The starting design was a nanobody that sat against its target, the protein with UniProt accession Q9FT69, using both its CDR loops and one face of its framework.

Target sequence: LSTWVAHKDCLVLAATGSGKSLCFQIPALLTGKVVVVISPLISLMHDQCLKLSRHKVSACFLGSGQLDNCIEEKAMQGMYQIIYVCPETVVRLIKPLQKLAKTHGIALFAIDEAHCVSKWGHDFRPHYRKLSVLRENFCASNLEFLEYDVPIMALTATATVNVQEDILESLHLSKET

Starting nanobody: QLQLVETGGGLVKPGGSLRLSCVVSGFTFSSYNMAWVRQAPGKELEWVSNMNPSGGYIYYKDSVKGRFTISTDNAKNTLYLQMSSLKPEDTAVYYCARYSKDWRRYMVDYWGQGTQVTVSS

This is the structural model for those sequences.
């Protein structure tokens, strides 16, 4: 297990089934702020929401397979503690998410399966390369109020050194520049 | 006195078929989105299929698409899952689940007790 922690950002390397999802679920429960989780597969998001429902945690997913036409509007109004989205959806929702961060607070963005950003990995997904917009639009230097500079947590079960470096570079998680 | 009661589980050989039923009472069945969810021994919950009351929107997990069919009979307040071409990987307890209309609460607000499906030669 390898963990890298930048000032407010981190990379979590944890085996499948080791409780990796608790890393982003606990901050939501402890702070009362919203956590936004980016995931590559709608079926994975759906399964997580089912698990959270069983444990009485408020969560939703946005995307295909969602039968509720109003869910996105209610999620952006702060009605759910944990919001699962695919990469293309989070990019579309940047402006509503900025409003949510100001009104209800966003504790962090969790990028699950972060290895999908890397062409060195076995599961490259081009939309993951666009997730650097999260750093661009939720960094304190781009917003007037420092109190909602939202950290990014990248999570993956496996990553070689090359994949880890690509994750950090592509998502702008290293601040040494 | 809201109830979701699953039946139809059992032991079947690979390649066989089963039809699961979920009879509901205590709410207006045609007003709620419904799902089938399964849990294999020692594994996490796994969504299988869902649908809206009219059947206009139906979704399947990729691994069951083409093999499983979700349906309803609103006159009988019953949700069905027709399973065919069953594989050992389909072995699990199958639950009927009702999606909440109240977003401030949990995504699923009621679960059945489950019915065991075992696929074994």
């Amino acid at each position: 297990l390898s963990t890298w922690v930048a000032h407010k950002d981190c990379l979590v390397l944890a085996a499948t089934g080791s409780g990796k999802s608790l890393c982003f679920q606990i901050p939501a429960l402890l702070t009362g702020k919203v956590v936004v989780v980016i995931s590559p597969l709608i079926s994975l998001m759906h399964d997580q929401c089912l698990k959270l429902s069983r444990h009485k945690v408020s969560a939703c997913f946005l995307g295909s397979g969602q039968l509720d036409n109003c869910i996105e509007e209610k999620a952006m109004q702060g009605m759910y503690q944990i919001i699962y989205v695919c990469p293309e959806t989070v990019v579309r929702l940047i402006k509503p998410l900025q409003k949510l961060a100001k009104t209800h607070g966003i504790a962090l963005f969790a990028i699950d399966e972060a290895h999908c950003v890397s062409k060195w990995g076995h599961d490259f997904r081009p939309h993951y390369r666009k997730l650097s917009v999260l750093r661009e639009n939720f960094c304190a230097s781009n917003l007037e109020f420092l109190e909602y500079d939202v950290p990014i947590m990248a999570l993956t079960a496996t990553a070689t050194v090359n994949v880890q470096e690509d994750i950090l570079e592509s998502l702008h998680l290293s601040k040494e520049t | 006195q809201l109830q979701l009661v699953e039946t139809g589980g059992g032991l079947v050989k690979p390649g066989g078929s089963l039809r699961l039923s979920c009879v509901v009472s205590g709410f207006t069945f045609s007003s709620y989105n419904m799902a089938w969810v399964r849990q294999a021994p020692g594994k996490e919950l796994e969504w299988v299929s869902n649908m809206n009351p009219s059947g206009g929107y139906i979704y399947y997990k990729d691994s069951v698409k083409g093999r499983f069919t979700i349906s309803t009979d609103n006159a009988k307040n019953t949700l069905y899952l027709q399973m065919s071409s069953l594989k050992p990987e389909d072995t699990a307890v199958y639950y009927c689940a009702r999606y909440s209309k109240d977003w401030r609460r949990y995504m699923v607000d009621y679960w059945g007790q489950g019915t065991q499906v075992t696929v074994s030669s």

All structures and outcomes here were computed, and none was tested experimentally. Numbering runs sequentially along each chain, without an antibody scheme.

The nanobody's framework residues V37, L45, W47 and W111 lay along a target helix bearing H46, L50 and R54. From CDR3, Y99 hydrogen-bonded to target H46, and M107 nestled between the helix and target F61. The binder's N33, N50 and Y59 gathered around a target loop containing G65 and L67.

## Mutant 1: N50→Q

N50→Q lengthened a CDR2 side chain that hydrogen-bonded to the backbone of target G65 and touched L67. The mutant was expected to be a far weaker binder than the starting design. It could not be placed reliably on the target, perhaps because the extra methylene pushed the amide past its partner.

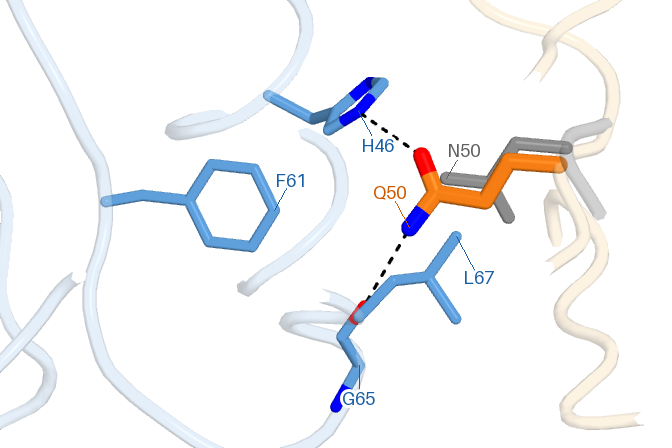
N50→Q near target H46, F61, G65 and L67, with the old side chain gray, the new one orange and target residues blue. These views use one predicted model apiece and draw its polar contacts as dashes; a bond that most other predictions lack is treated as absent in the text.

## Mutant 2: Y106→D

In CDR3, Y106→D replaced a tyrosine that rested against target S53, K56 and V57 and hydrogen-bonded to the K56 backbone. This came out far behind the starting design in the prediction. No dependable binding arrangement emerged. A short, charged aspartate probably could not cover the surface that the ring had.

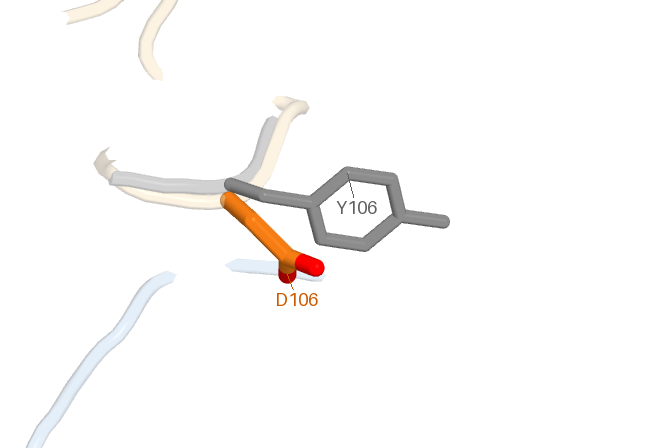
Y106→D, with the old binder laid onto the new pose and no target residue close enough to draw.

## Mutant 3: Y57→K

Y57→K changed a CDR2 tyrosine that only grazed target L67. The substitution was predicted to strengthen binding, and this mutant became the current lead.

The lysine lay against L67 and hydrogen-bonded to target N69. Binder Y99 also reached L67, while W47 lost contact with target S43 and L50. A flexible hydrocarbon stem with a polar tip plausibly suited a loop offering leucine and asparagine close together.

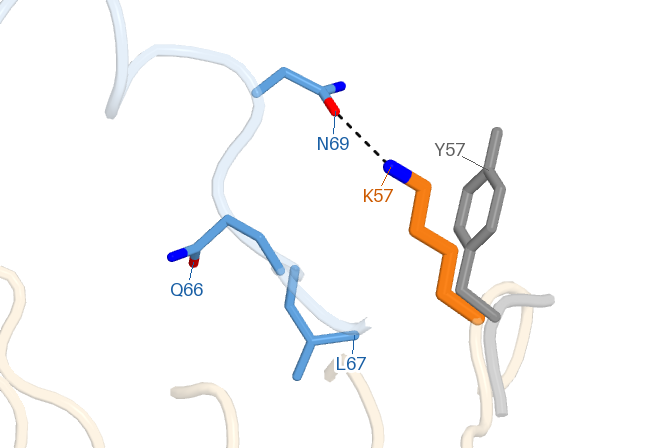
Y57→K beside target Q66, L67 and N69.

## Mutant 4: V108→G

V108→G removed the side chain of a CDR3 residue whose backbone hydrogen-bonded to target S53. Predicted binding was much weaker than for the current lead, and the complex had no trustworthy geometry. Although glycine can make the same backbone bond, its flexibility may have unsettled the loop.

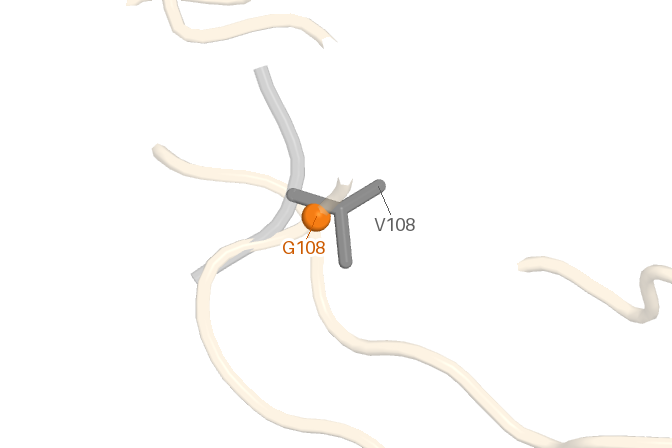
V108→G, with the old binder superimposed on the new pose and no target residue within drawing range.

## Mutant 5: V108→W

V108→W exchanged the same valine, with its backbone bond to target S53, for tryptophan. The prediction put this mutant far behind the current lead. Its position on the target was uncertain, possibly because the indole was too bulky for the available space.

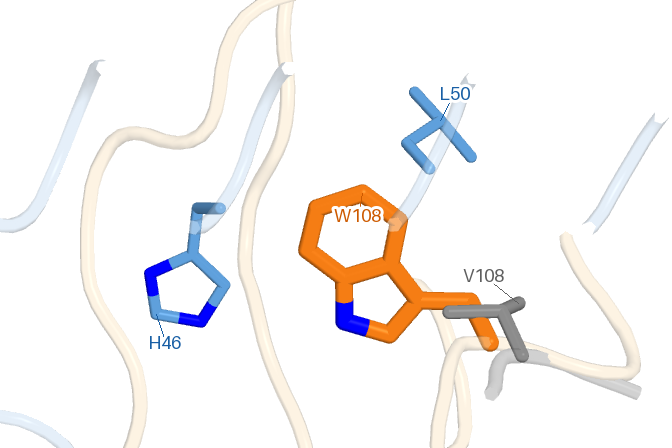
V108→W near target H46 and L50, with the old binder laid onto the new pose.

## Mutant 6: R105→Y

R105→Y altered a CDR3 arginine whose backbone hydrogen-bonded to target S58. A much weaker binder was expected, so the current lead stood.

The tyrosine found no lasting partner. Binder W47 regained target S43, but E44, W103 and Y106 lost their packing against target K51, K74 and V57, respectively. These scattered losses suggested that the substitution had shifted how CDR3 sat.

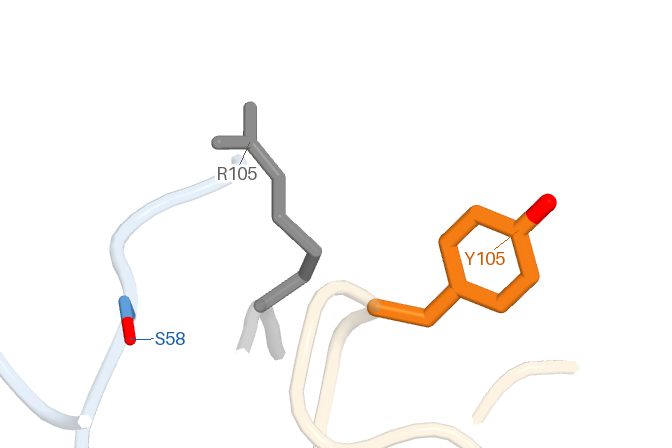
R105→Y beside target S58.

## Mutant 7: V108→F

V108→F put phenylalanine in place of the valine that bonded through its backbone to target S53. It came out ahead in the prediction and joined K57 in the current lead.

The ring settled against target H46 and L50. Binder W47 gained contact with target I42 and S43, and Y59 with target S64. In exchange, the S53 bond at position 108 disappeared, V37 left target L50, and E44 lost its salt bridge to target K51. Phenylalanine apparently reached a patch of helix that valine and glycine could not, without the bulk of tryptophan.

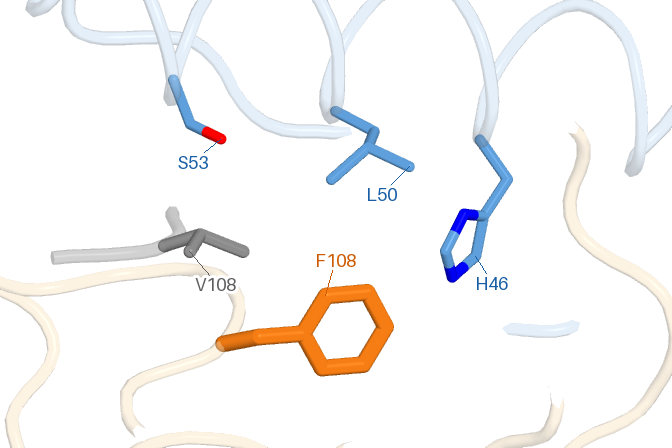
V108→F with target H46, L50 and S53.

## Mutant 8: M51→A and Y106→L

This mutant combined M51→A in CDR2 with Y106→L in CDR3. The methionine had brushed target L67, while the tyrosine now lay against target C60 and I71 and hydrogen-bonded to Q66. Together the substitutions were predicted to weaken binding, and neither was kept.

A51 still brushed L67, but L106 only skimmed target S53. Binder M107 lost target F61 and F108 lost target H46, although W47 and N50 gained hydrogen bonds to H46 and the E44 salt bridge returned. Losing the tyrosine's ring and hydroxyl seemed the likelier cause, but the pairing left that unproven.

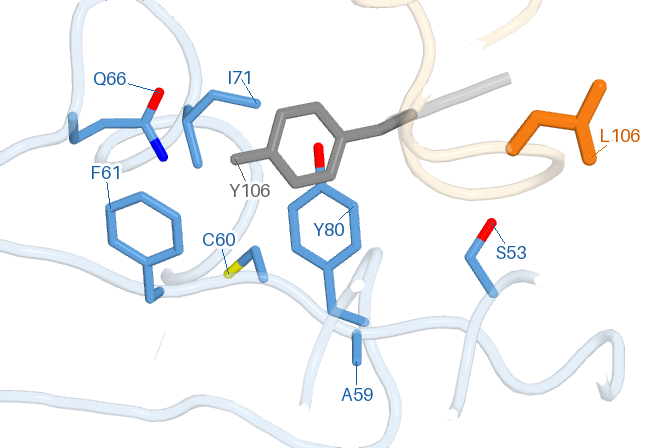
Y106→L among target S53, A59, C60, F61, Q66, I71 and Y80.

## Mutant 9: M107→T

M107→T shortened the CDR3 side chain lodged among target H46, C49, L50 and F61. The mutant fell far behind the current lead in the prediction, with no convincing placement. Threonine, branched and partly polar, probably could not fill this largely hydrophobic recess.

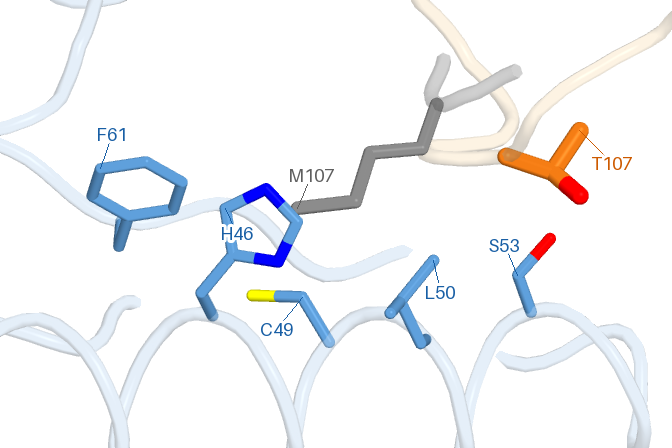
M107→T with target H46, C49, L50, S53 and F61.

## Mutant 10: N50→I and M51→Y

N50→I and M51→Y changed adjacent CDR2 residues. The asparagine had bonded to the backbone of target G65 and leaned on L67, which the methionine scarcely reached. The pair was predicted to weaken binding greatly and was dropped.

The nanobody adopted a different pose, with I50 against target I26 and Y51 lacking a stable contact. Isoleucine's side chain cannot hydrogen-bond, which may have released the target loop, though the bulky tyrosine could also have contributed.

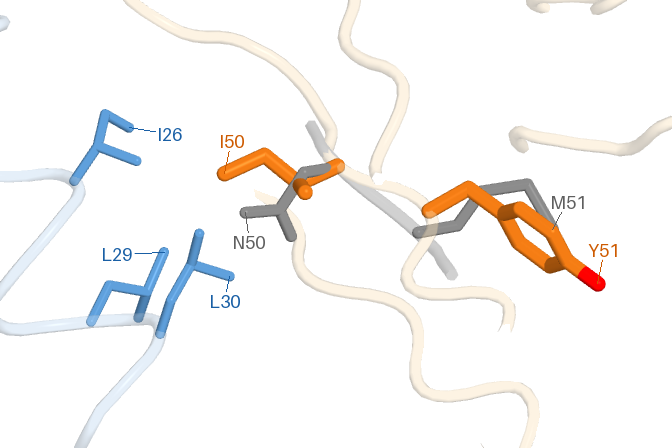
N50→I and M51→Y near target I26, L29 and L30, with the old binder overlaid on the new pose.

## Mutant 11: M51→I and R104→T

M51→I replaced the methionine at the edge of target L67, and R104→T replaced a CDR3 arginine with no persistent target contact. The result was expected to be a stronger binder, and both substitutions entered the current lead.

I51 remained marginal, whereas T104 rested against target M79 and Y80. The compact threonine may have fitted this surface better than a long, charged arginine, but neither substitution was tested alone.

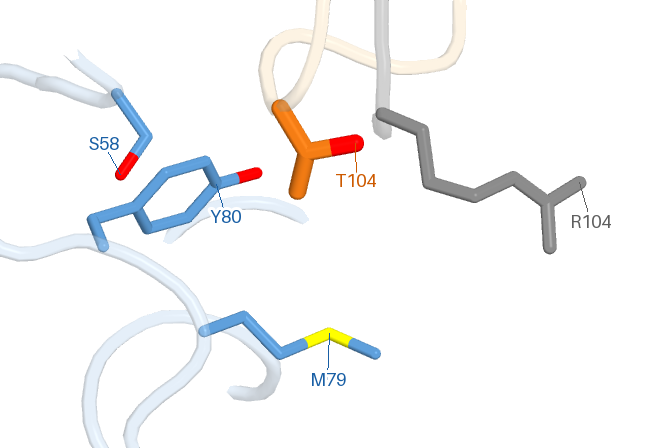
R104→T near target S58, M79 and Y80.

## Mutant 12: Y59→H

Y59→H placed a smaller ring where a CDR2 tyrosine covered target S64, G65 and L67. Predicted binding was essentially unchanged, and the current lead kept its tyrosine. The histidine touched G65 and hydrogen-bonded to its backbone, which may have offset the lost coverage.

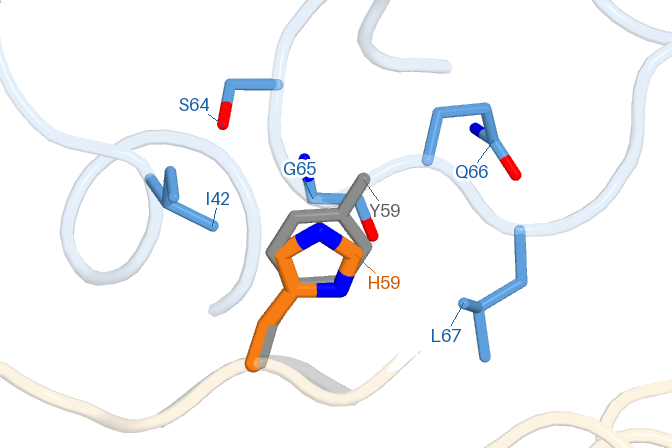
Y59→H with target I42, S64, G65, Q66 and L67.

## Mutant 13: I51→L and K57→Y

I51→L was paired with K57→Y, a return to the starting residue. I51 had grazed target L67, while K57 lay against it, by now without the bond to target N69. The mutant came out about level in the prediction, and the current lead stayed.

Both new residues made only glancing contact with L67. With its hydrogen bond already gone, the lysine may have had little advantage left, though the two substitutions could also have offset each other.

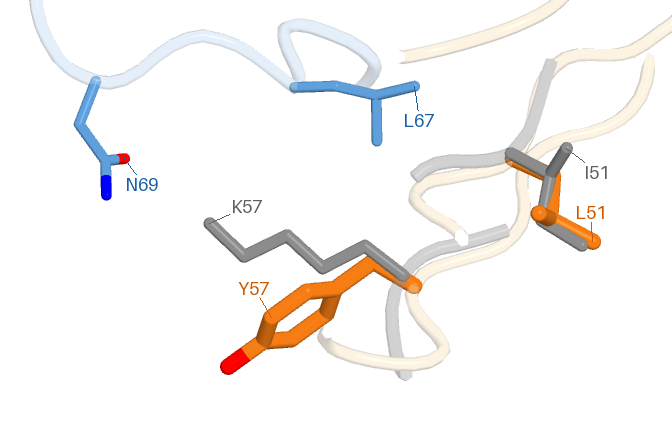
K57→Y and I51→L near target L67 and N69.

## Mutant 14: W103→N

W103→N removed a CDR3 indole that spread across target C60, F61, Q66, I71 and Y80. This was predicted to weaken binding and was not carried forward.

The asparagine touched I71 and hydrogen-bonded to target D68, K74 and Y80. Binder T104 gained a backbone bond to target S58, while K101 lost its own to K74. The new polar bonds, which must compete with water, probably did not repay the loss of broad aromatic packing.

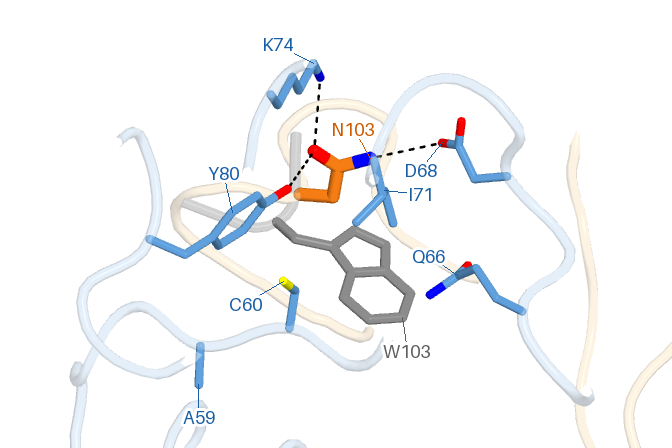
W103→N among target A59, C60, Q66, D68, I71, K74 and Y80.

## The final design and the target's preferences

Mutant 11 was the best design overall, carrying M51→I, Y57→K, R104→T and V108→F. It came out far ahead of the starting design in the prediction, with an interface modelled at moderate confidence.

Final nanobody: QLQLVETGGGLVKPGGSLRLSCVVSGFTFSSYNMAWVRQAPGKELEWVSNINPSGGKIYYKDSVKGRFTISTDNAKNTLYLQMSSLKPEDTAVYYCARYSKDWTRYMFDYWGQGTQVTVSS

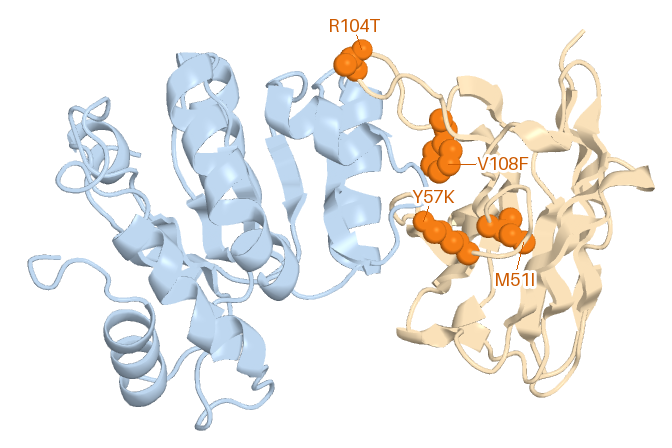
The final complex, with the target pale blue, the binder pale orange and side chains that differ from the start as orange spheres.

The predictions favored well-fitted hydrophobic side chains along the target helix around H46 and L50: a long, flexible methionine at binder position 107 and a phenyl ring at 108, flanked by W47, Y99 and W111. The target surface around I71, M79 and Y80 suited a broad aromatic at binder position 103, possibly helped by a compact threonine at 104. At the target's G65 and L67 loop, the short amide of binder N50 was preferred. Nearby binder positions 51, 57 and 59 allowed more variety, with lysine at 57 favored when it reached target N69.

In the binder, the predictions argued against replacing N50, shrinking W103, Y106 or M107, putting tyrosine at 105, or using glycine or tryptophan at 108. They favored keeping the large CDR3 side chains in close contact with the target, even where a smaller polar residue offered more hydrogen bonds.